# Mutating a minibinder against a bAvd-like domain-containing protein

The target is a bAvd-like domain-containing protein from unclassified Candidatus Hydrogenedentes.

Target sequence: MNTPEIKNSDVRELRALTAWMEFLAWLLPTTEKFPKKARLTLTNRIDNLALDVAMTLTEGQYSKAPRGHIREANLLLTQLRLLLRLSHTLAFLPHKQYEYASRKIDEVGRMLGAWGKAGEKAEG

Starting binder sequence: SSEEEEEEEEEIQAELKKLKKMFKRIKKRYERVRPSPDSGGSGSSSSSWREILKDVDDISERSERVLDRMEKLLERRRRQ

Modelled complex:
């Protein structure tokens, strides 16, 4: 049975997902420690956004034109940054944890940027 | 060998499909565990939550292993 040849683009896509899964493994337990009242609203939204990023990245891996998925993931990352900033402002997320989360989100954002640029060249 | 590379690629593609299915299942489970803002978490939410966290860790480890396999495969091809 012939399967599609694995390409550098597949590596870039999975690298982004892999980094995000590592972040999720840290994020979900971290937001669970937020105050009980925040857990029903703020925590739930943060967790859903983060899970939606992972879902969007996995859908992009099977798409011949992943630009829509990359755009959606970037929008979700923007929303997530805002909620994590709010969590820090409200003192639910200590400064070191906020800095860590910001770095990981920025790292994945750079990976998505590279993914989008590579997709444009493949289309040319 | 080109047959060995085709087999490795097939296995990698199968693992990628499995990761996608695993994550879709985890997202669905998460929605069931945390959808009740008015009553707080339902009973047994802590055990179900721990299962979700274990699944996330498992996917993360699997994804890293698959990524390593892909990188090594492409490196071998580039050097050939």
């Amino acid at each position: 049975m012939n399967t599609p040849e694995i390409k550098n683009s597949d590596v870039r896509e999975l690298r982004a997902l892999t980094a995000w899964m590592e972040f999720l493994a840290w994020l979900l337990p971290t937001t669970e420690k937020f105050p009980k009242k925040a857990r029903l609203t703020l925590t739930n939204r943060i967790d859903n956004l983060a899970l939606d990023v992972a879902m969007t990245l996995t859908e992009g891996q099977y798409s011949k034109a992943p630009r829509g998925h990359i755009r959606e993931a970037n929008l979700l990352l923007t929303q997530l940054r805002l909620l994590l900033r709010l969590s820090h402002t409200l003192a639910f997320l200590p400064h070191k944890q906020y800095e860590y989360a910001s770095r990981k989100i920025d790292e994945v954002g750079r990976m998505l940027g590279a993914w989008g640029k590579a997709g444009e060249k493949a289309e040319g | 060998s080109s047959e060995e590379e085709e087999e490795e690629e097939e296995e990698i593609q199968a693992e990628l499909k499995k990761l996608k299915k695993m994550f879709k299942r985890i997202k669905k489970r998460y929605e069931r565990v945390r959808p009740s803002p008015d009553s707080g978490g339902s009973g047994s939410s802590s055990s179900s939550w721990r299962e979700i966290l274990k699944d996330v860790d498992d996917i993360s480890e699997r994804s890293e292993r698959v990524l390593d396999r892909m990188e090594k495969l492409l490196e071998r091809r580039r050097r050939q």

All structures and binding changes described here are computed predictions, not laboratory measurements.

## Step 1: Y30E and E64I

Y30E with E64I reduces predicted binding relative to the starting design, which remains the reference. Y30, on the binder's first helix, hydrogen-bonds to target D47 and rests against D47, N48 and L51. Glutamate gives up these contacts and puts a negative charge near target D52, a likely source of repulsion. On the second helix, position 64 trades target T18 for E22, whose charge isoleucine cannot complement.

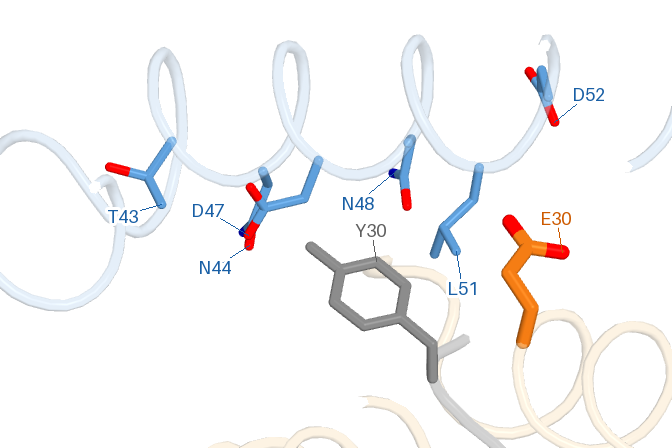
Y30E near target D47, N48, L51 and D52, with the old side chain gray, the new one orange and target residues blue. Each close-up shows one of several predicted models, with close polar atoms joined by dashes; some don't hold up in repeat predictions, and the text doesn't count them.

## Step 2: Y30L and L53F

With Y30L and L53F, the modelled interaction gets weaker. L30 reaches target L51 and M55 but cannot make tyrosine's hydrogen bond. F53, on the second helix, keeps leucine's contacts with target L28 and P29. Binder R34 gains polar links to target N48 and D52, while binder V56, I59 and L74 lose hydrophobic contacts. The more conspicuous local loss is at position 30, though the pair does not isolate it.

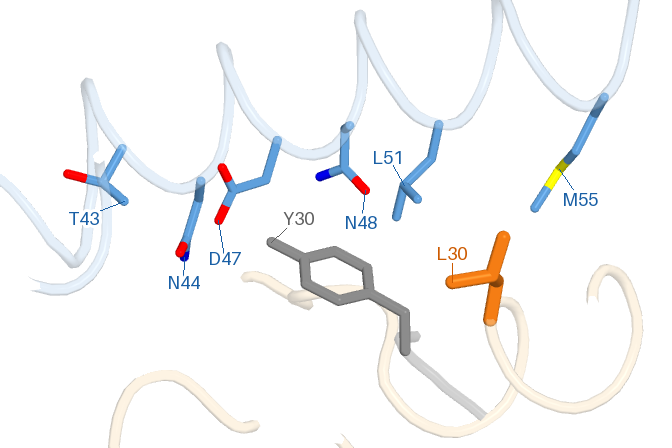
Y30L beside target D47, N48, L51 and M55.

## Step 3: Q13A and L53E

Predicted binding is reduced by Q13A and L53E. On the first helix, Q13 only grazes target P4 and I6, and alanine contacts Y62 instead. E53 loses target L28 and hardly reaches P29. A short, acidic side chain probably suits this hydrophobic spot poorly, particularly with target E32 nearby.

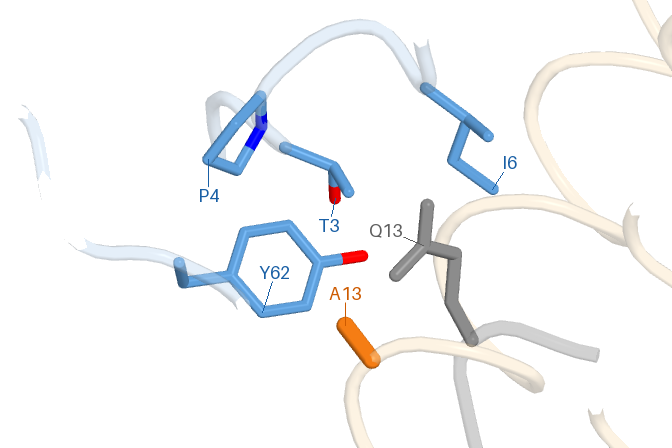
Q13A with target T3, P4, I6 and Y62.

## Step 4: E9P and L74F

E9P and L74F together weaken the modelled interaction. Both sit by the target's N-terminal loop. Proline retains contact with target I6 but loses E5 and the hydrogen bond to the I6 backbone, and it may also strain the first helix. L74, late in the second helix, touches target I6, N8 and V11, whereas phenylalanine keeps only N8.

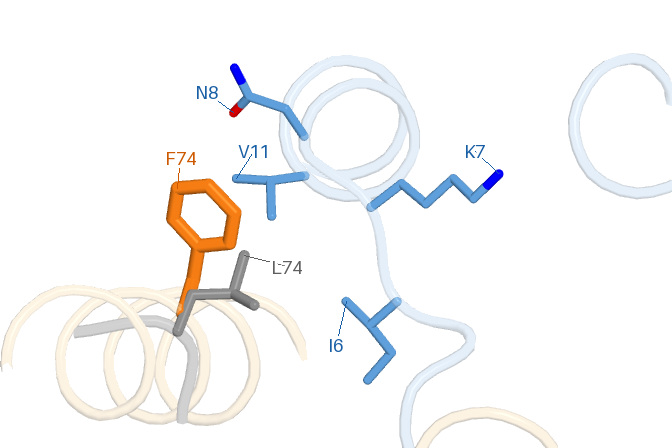
L74F among target I6, K7, N8 and V11.

## Step 5: Q13M and L67W

Predicted binding falls sharply with Q13M and L67W. M13 adds contacts with target P4 and Y62. In the second helix, W67 retains target V11, L14 and R15 but loses T18, and the salt bridge from binder E71 to target R15 disappears. Tryptophan may be too bulky here, although the contacts alone do not account for so large a drop.

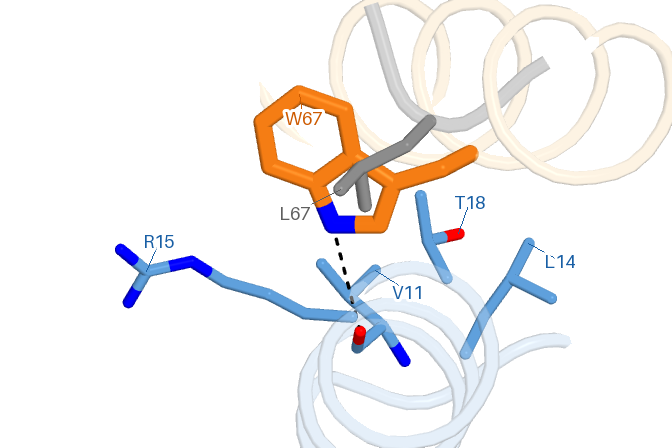
L67W against target V11, L14, R15 and T18.

## Step 6: L16R and E64R

The modelled interaction gets stronger with L16R and E64R. On the first helix, position 16 exchanges a hydrophobic contact with target L14 for a salt bridge to D10. R64 keeps target T18 and adds a salt bridge to E22, replacing a like charge with an opposite one. Binder R34 also pairs with target D52. Better charge matching plausibly explains the gain, though neither arginine can be credited alone. Both mutations carry forward in the new reference.

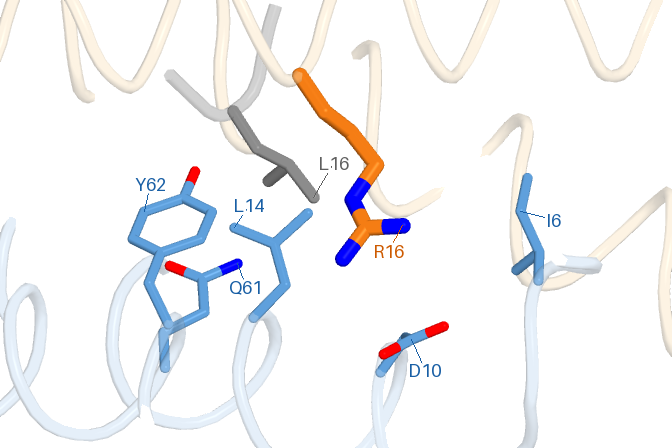
L16R with target I6, D10, L14, Q61 and Y62.

## Step 7: P35Y and S63H

P35Y and S63H leave predicted binding essentially unchanged, so the reference stays. In the binder's connecting loop, P35 brushes target N48, and tyrosine finds no lasting partner. On the second helix, H63 gives up serine's hydrogen bond to target T18 but lies against L17, T18 and M21. This broader contact may offset the losses, which include those of binder Q13 with target P4 and I6, and of binder R16 against D10.

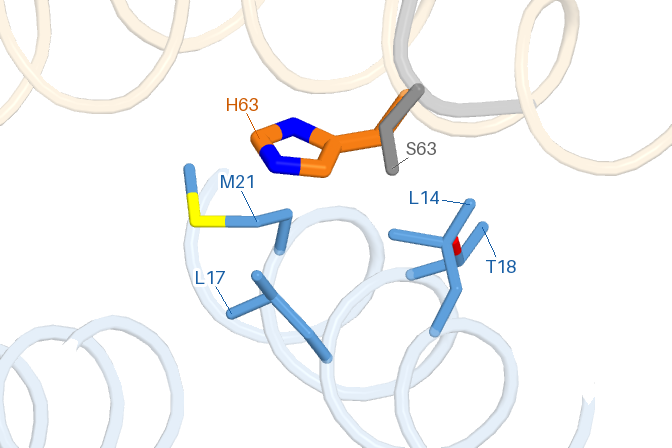
S63H beside target L14, L17, T18 and M21.

## Step 8: V66M and M70R

With V66M and M70R, the modelled interaction becomes much weaker. M66 still meets target L14, as valine does. M70 lies against target I6, D10 and V11, while arginine touches I6 and L14 and forms no salt bridge to D10. The binder shifts, and its E9 and I12 lose hold of target I6. A charge in this largely hydrophobic patch is a plausible cause, though the larger residue at 66 may contribute.

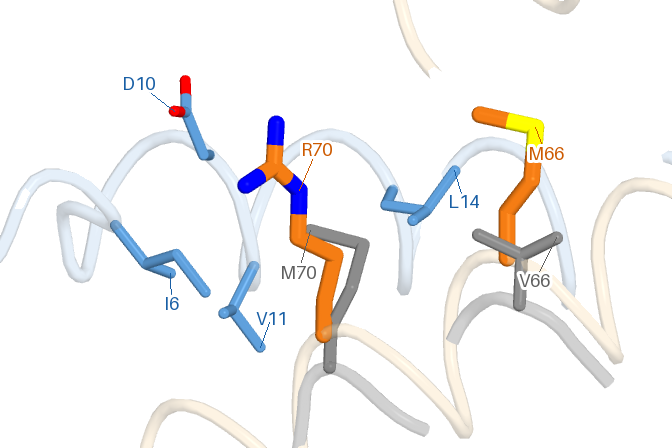
V66M and M70R near target I6, D10, V11 and L14.

## Step 9: K20L and R34H

K20L plus R34H lowers predicted binding. On the first helix, leucine preserves lysine's contact with target Y62. In the loop, R34 forms a salt bridge with target D52, while the shorter, mostly neutral histidine only skims N48. The missing charge pair is the likelier explanation.

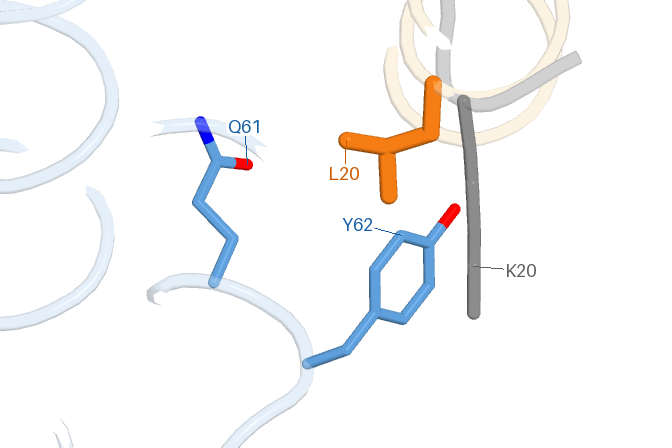
K20L next to target Q61 and Y62.

## Step 10: Q13N and E71Q

Predicted binding holds steady with Q13N and E71Q. Asparagine reproduces the contacts Q13 makes in this reference, touching target T3 and I6 and hydrogen-bonding to the P4 backbone. Q71, on the second helix, keeps target V11 but loses the salt bridge to R15, which suggests that this bridge is dispensable. Neither mutation is retained.

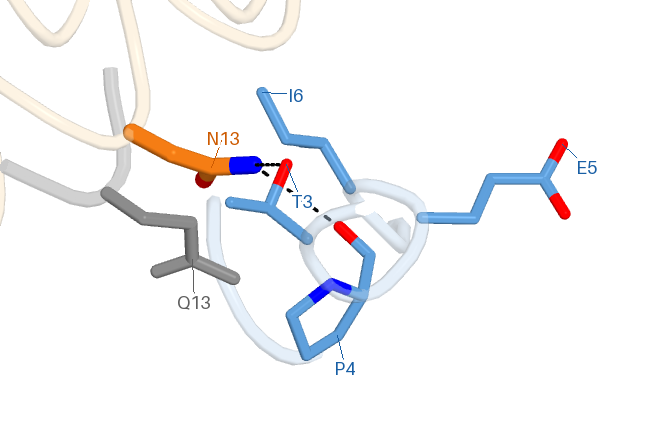
Q13N along target T3, P4, E5 and I6.

## Step 11: L53K and L67F

L53K and L67F improve predicted binding. Lysine's long hydrocarbon stem preserves the contact with target L28, while its charged tip forms a salt bridge with E32, which the glutamate of step 3 could not do. F67 covers target V11, L14 and R15. Like tryptophan it loses T18, but its smaller ring may fit better, and binder E71 stays paired with target R15. Either mutation could supply the gain, and both join R16 and R64 in the new reference.

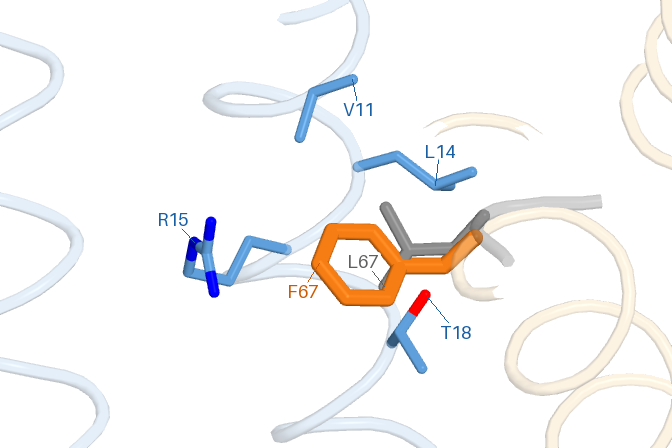
L67F against target V11, L14, R15 and T18.

## Step 12: R34V and R77Q

The modelled interaction weakens with R34V and R77Q. Valine cannot form the salt bridge to target D52, and nearby contacts of binder Y30 with D52 and binder P35 with target N48 also vanish. R77, near the binder's C-terminus, has only a marginal contact with target I6 to lose. As in step 9, suspicion falls on position 34.

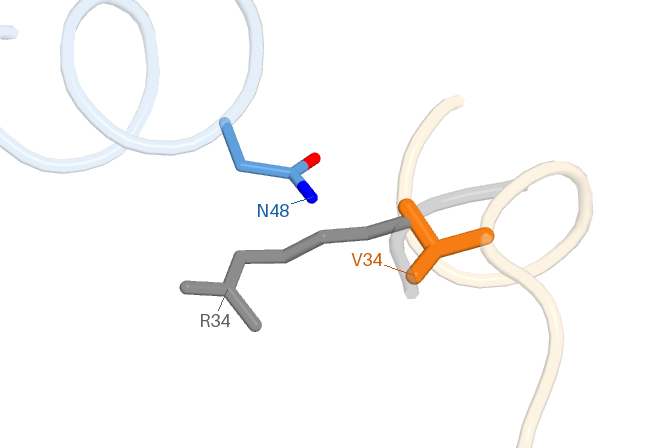
R34V near target N48, with the old binder superimposed on the new pose.

## Step 13: K24R and P37Q

K24R and P37Q make no appreciable difference to predicted binding. Neither position 24 in the first helix nor position 37 in the loop has a persistent target contact, before or after mutation. The reference is kept.

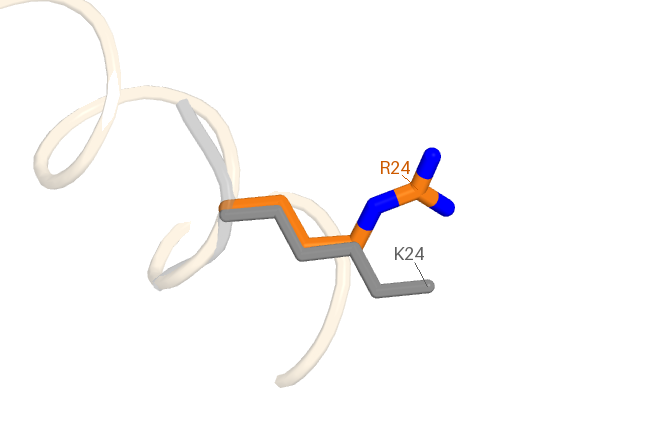
K24R, with no target residue close enough to be drawn.

## Step 14: F23T and K53F

With F23T and K53F, predicted binding is unchanged. On the first helix, F23 spans target L17, M21 and T58, and threonine keeps only T58. F53 holds target L28 but gives up the E32 salt bridge. A new bridge from binder R77 to target E5 may compensate, but the tolerance is not fully explained. The bridge at 53 appears optional, although the reference keeps F23 and K53.

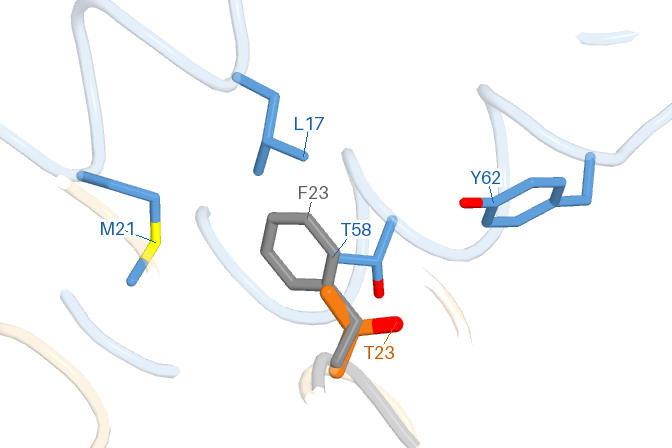
F23T with target L17, M21, T58 and Y62.

## Step 15: R34K and S63H

Combining R34K with S63H gives a weaker modelled interaction. Lysine maintains the salt bridge to target D52. This time H63 does hydrogen-bond to target T18, and it also touches L14 and L17. However, binder P35, S60 and V66 lose their contacts with target N48, E22 and L14, respectively. Since S63H was tolerated in step 7, arginine's shape at 34 may matter beyond its charge, but the reference and partner mutation both differ.

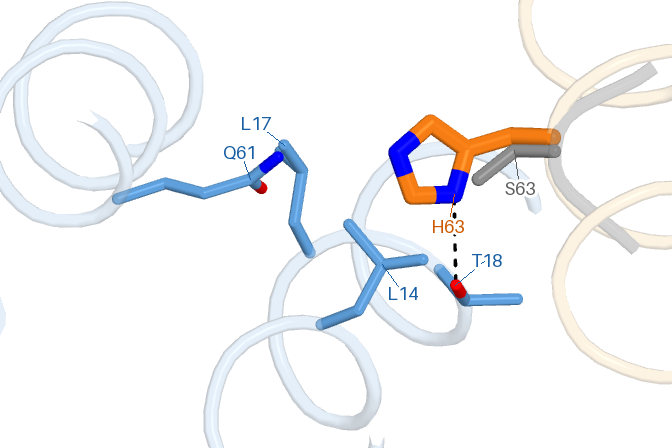
S63H beside target L14, L17, T18 and Q61.

## Step 16: Q13Y and F67Y

The modelled interaction is about as strong with Q13Y and F67Y as without, and neither is adopted. Y13 touches target T3 and P4 but loses I6 and the backbone hydrogen bond. Y67 covers target V11, L14 and R15 just as phenylalanine does, suggesting room for a hydroxyl. Binder E71 loses its bridge to target R15, while binder R77 gains one to E5.

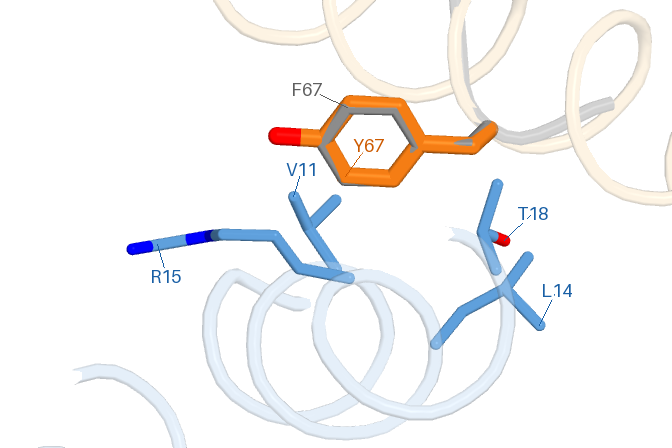
F67Y against target V11, L14, R15 and T18.

## Step 17: Y30F and S63D

Y30F and S63D greatly reduce predicted binding. In this reference, Y30 hydrogen-bonds to target D52 and to both the side chain and backbone of N48. Phenylalanine stays against N48, L51 and D52 but loses those bonds and the M55 contact. D63 still hydrogen-bonds to target T18, yet brings a charge close to hydrophobic L17 and M21. The missing hydroxyl and the possibly buried acid could both be costly.

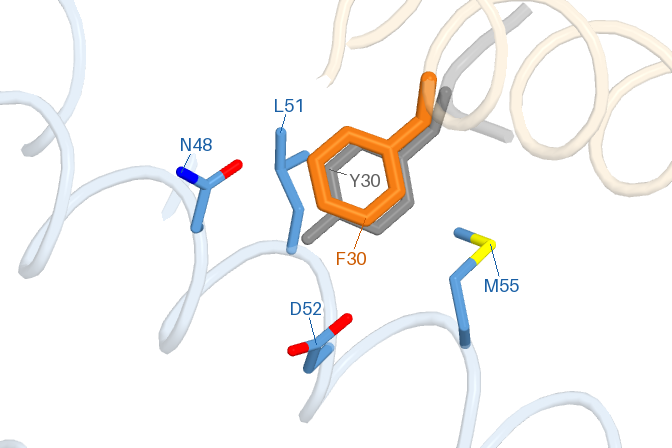
Y30F among target N48, L51, D52 and M55.

## Step 18: D57V and L74A

Predicted binding stays level after D57V and L74A. Position 57, on the second helix, only grazes target A25 with either side chain. Alanine gives up most of L74's contact with target I6, K7, N8 and V11, while binder M70 gains L14. Position 74 seems less important than its contacts imply. The reference stands.

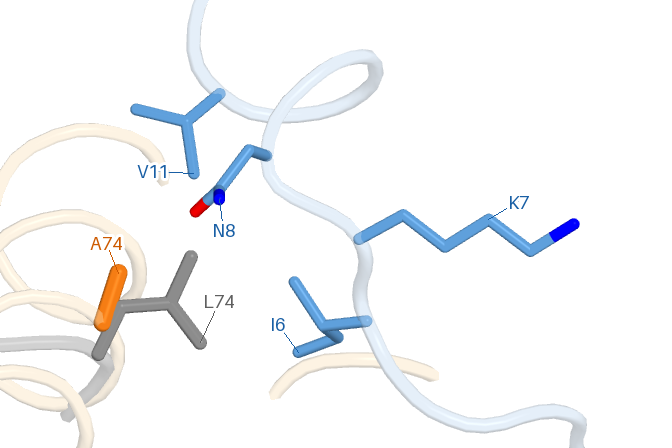
L74A near target I6, K7, N8 and V11.

## Step 19: K27R and K53R

K27R and K53R leave the modelled interaction much the same. On the first helix, R27 repeats lysine's contact with target M55 and its salt bridge to E59. R53 preserves target L28 and the E32 bridge, adding P29. Either long, basic side chain appears to serve at these sites, and the reference keeps its lysines.

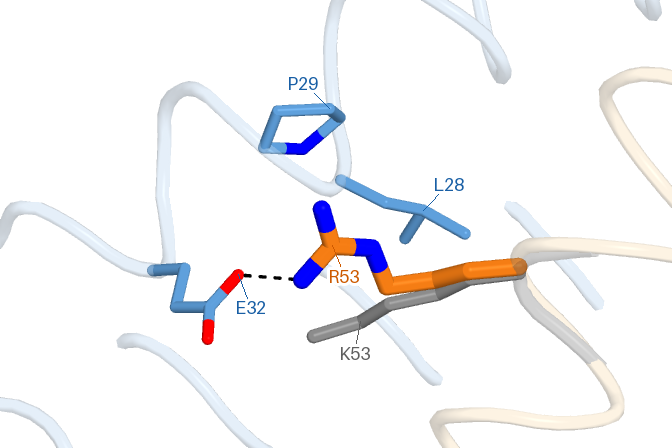
K53R with target L28, P29 and E32.

## The final design

The best design is the reference from step 11, carrying L16R, L53K, E64R and L67F. Its predicted binding is much stronger than that of the starting design, and its interface is modelled with confidence.

Final binder sequence: SSEEEEEEEEEIQAERKKLKKMFKRIKKRYERVRPSPDSGGSGSSSSSWREIKKDVDDISERSRRVFDRMEKLLERRRRQ

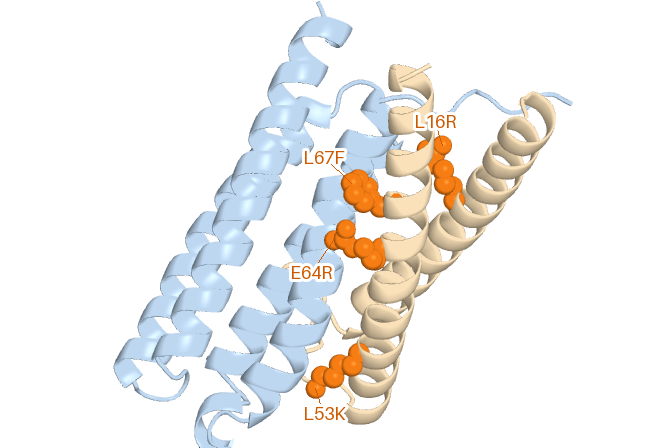
The final complex, with the target pale blue, the binder pale orange and side chains that differ from the start shown as orange spheres.

## What the predictions favor for this target

The predictions favor a hydrophobic center bordered by basic side chains that meet the target's acids. Because mutations come in pairs, preferences at single positions remain inferences.

Binder V56, I59, V66, F67 and M70 cover a largely hydrophobic strip that includes target I6, V11, L14, M21, L24 and A25. Phenylalanine or tyrosine suits position 67, methionine suits 70, and a small, neutral serine at 63 hydrogen-bonds to target T18. Binder E9, I12 and Q13 hold the target's N-terminal loop.

Around this center, binder R16, K27, R34, K53 and R64 pair with target D10, E59, D52, E32 and E22, respectively. Position 53 seems to need a side chain that reaches target L28, with the charge optional. Binder Y30 and R34, by target N48 and D52, are worth preserving, since every pair that replaces either one reduces predicted binding. Binder positions 23, 24, 37, 57, 71 and 74 tolerate at least one substitution.

The predictions argue against acids at binder positions 30, 53 and 63, arginine at 70, tryptophan at 67, and proline at 9 combined with phenylalanine at 74.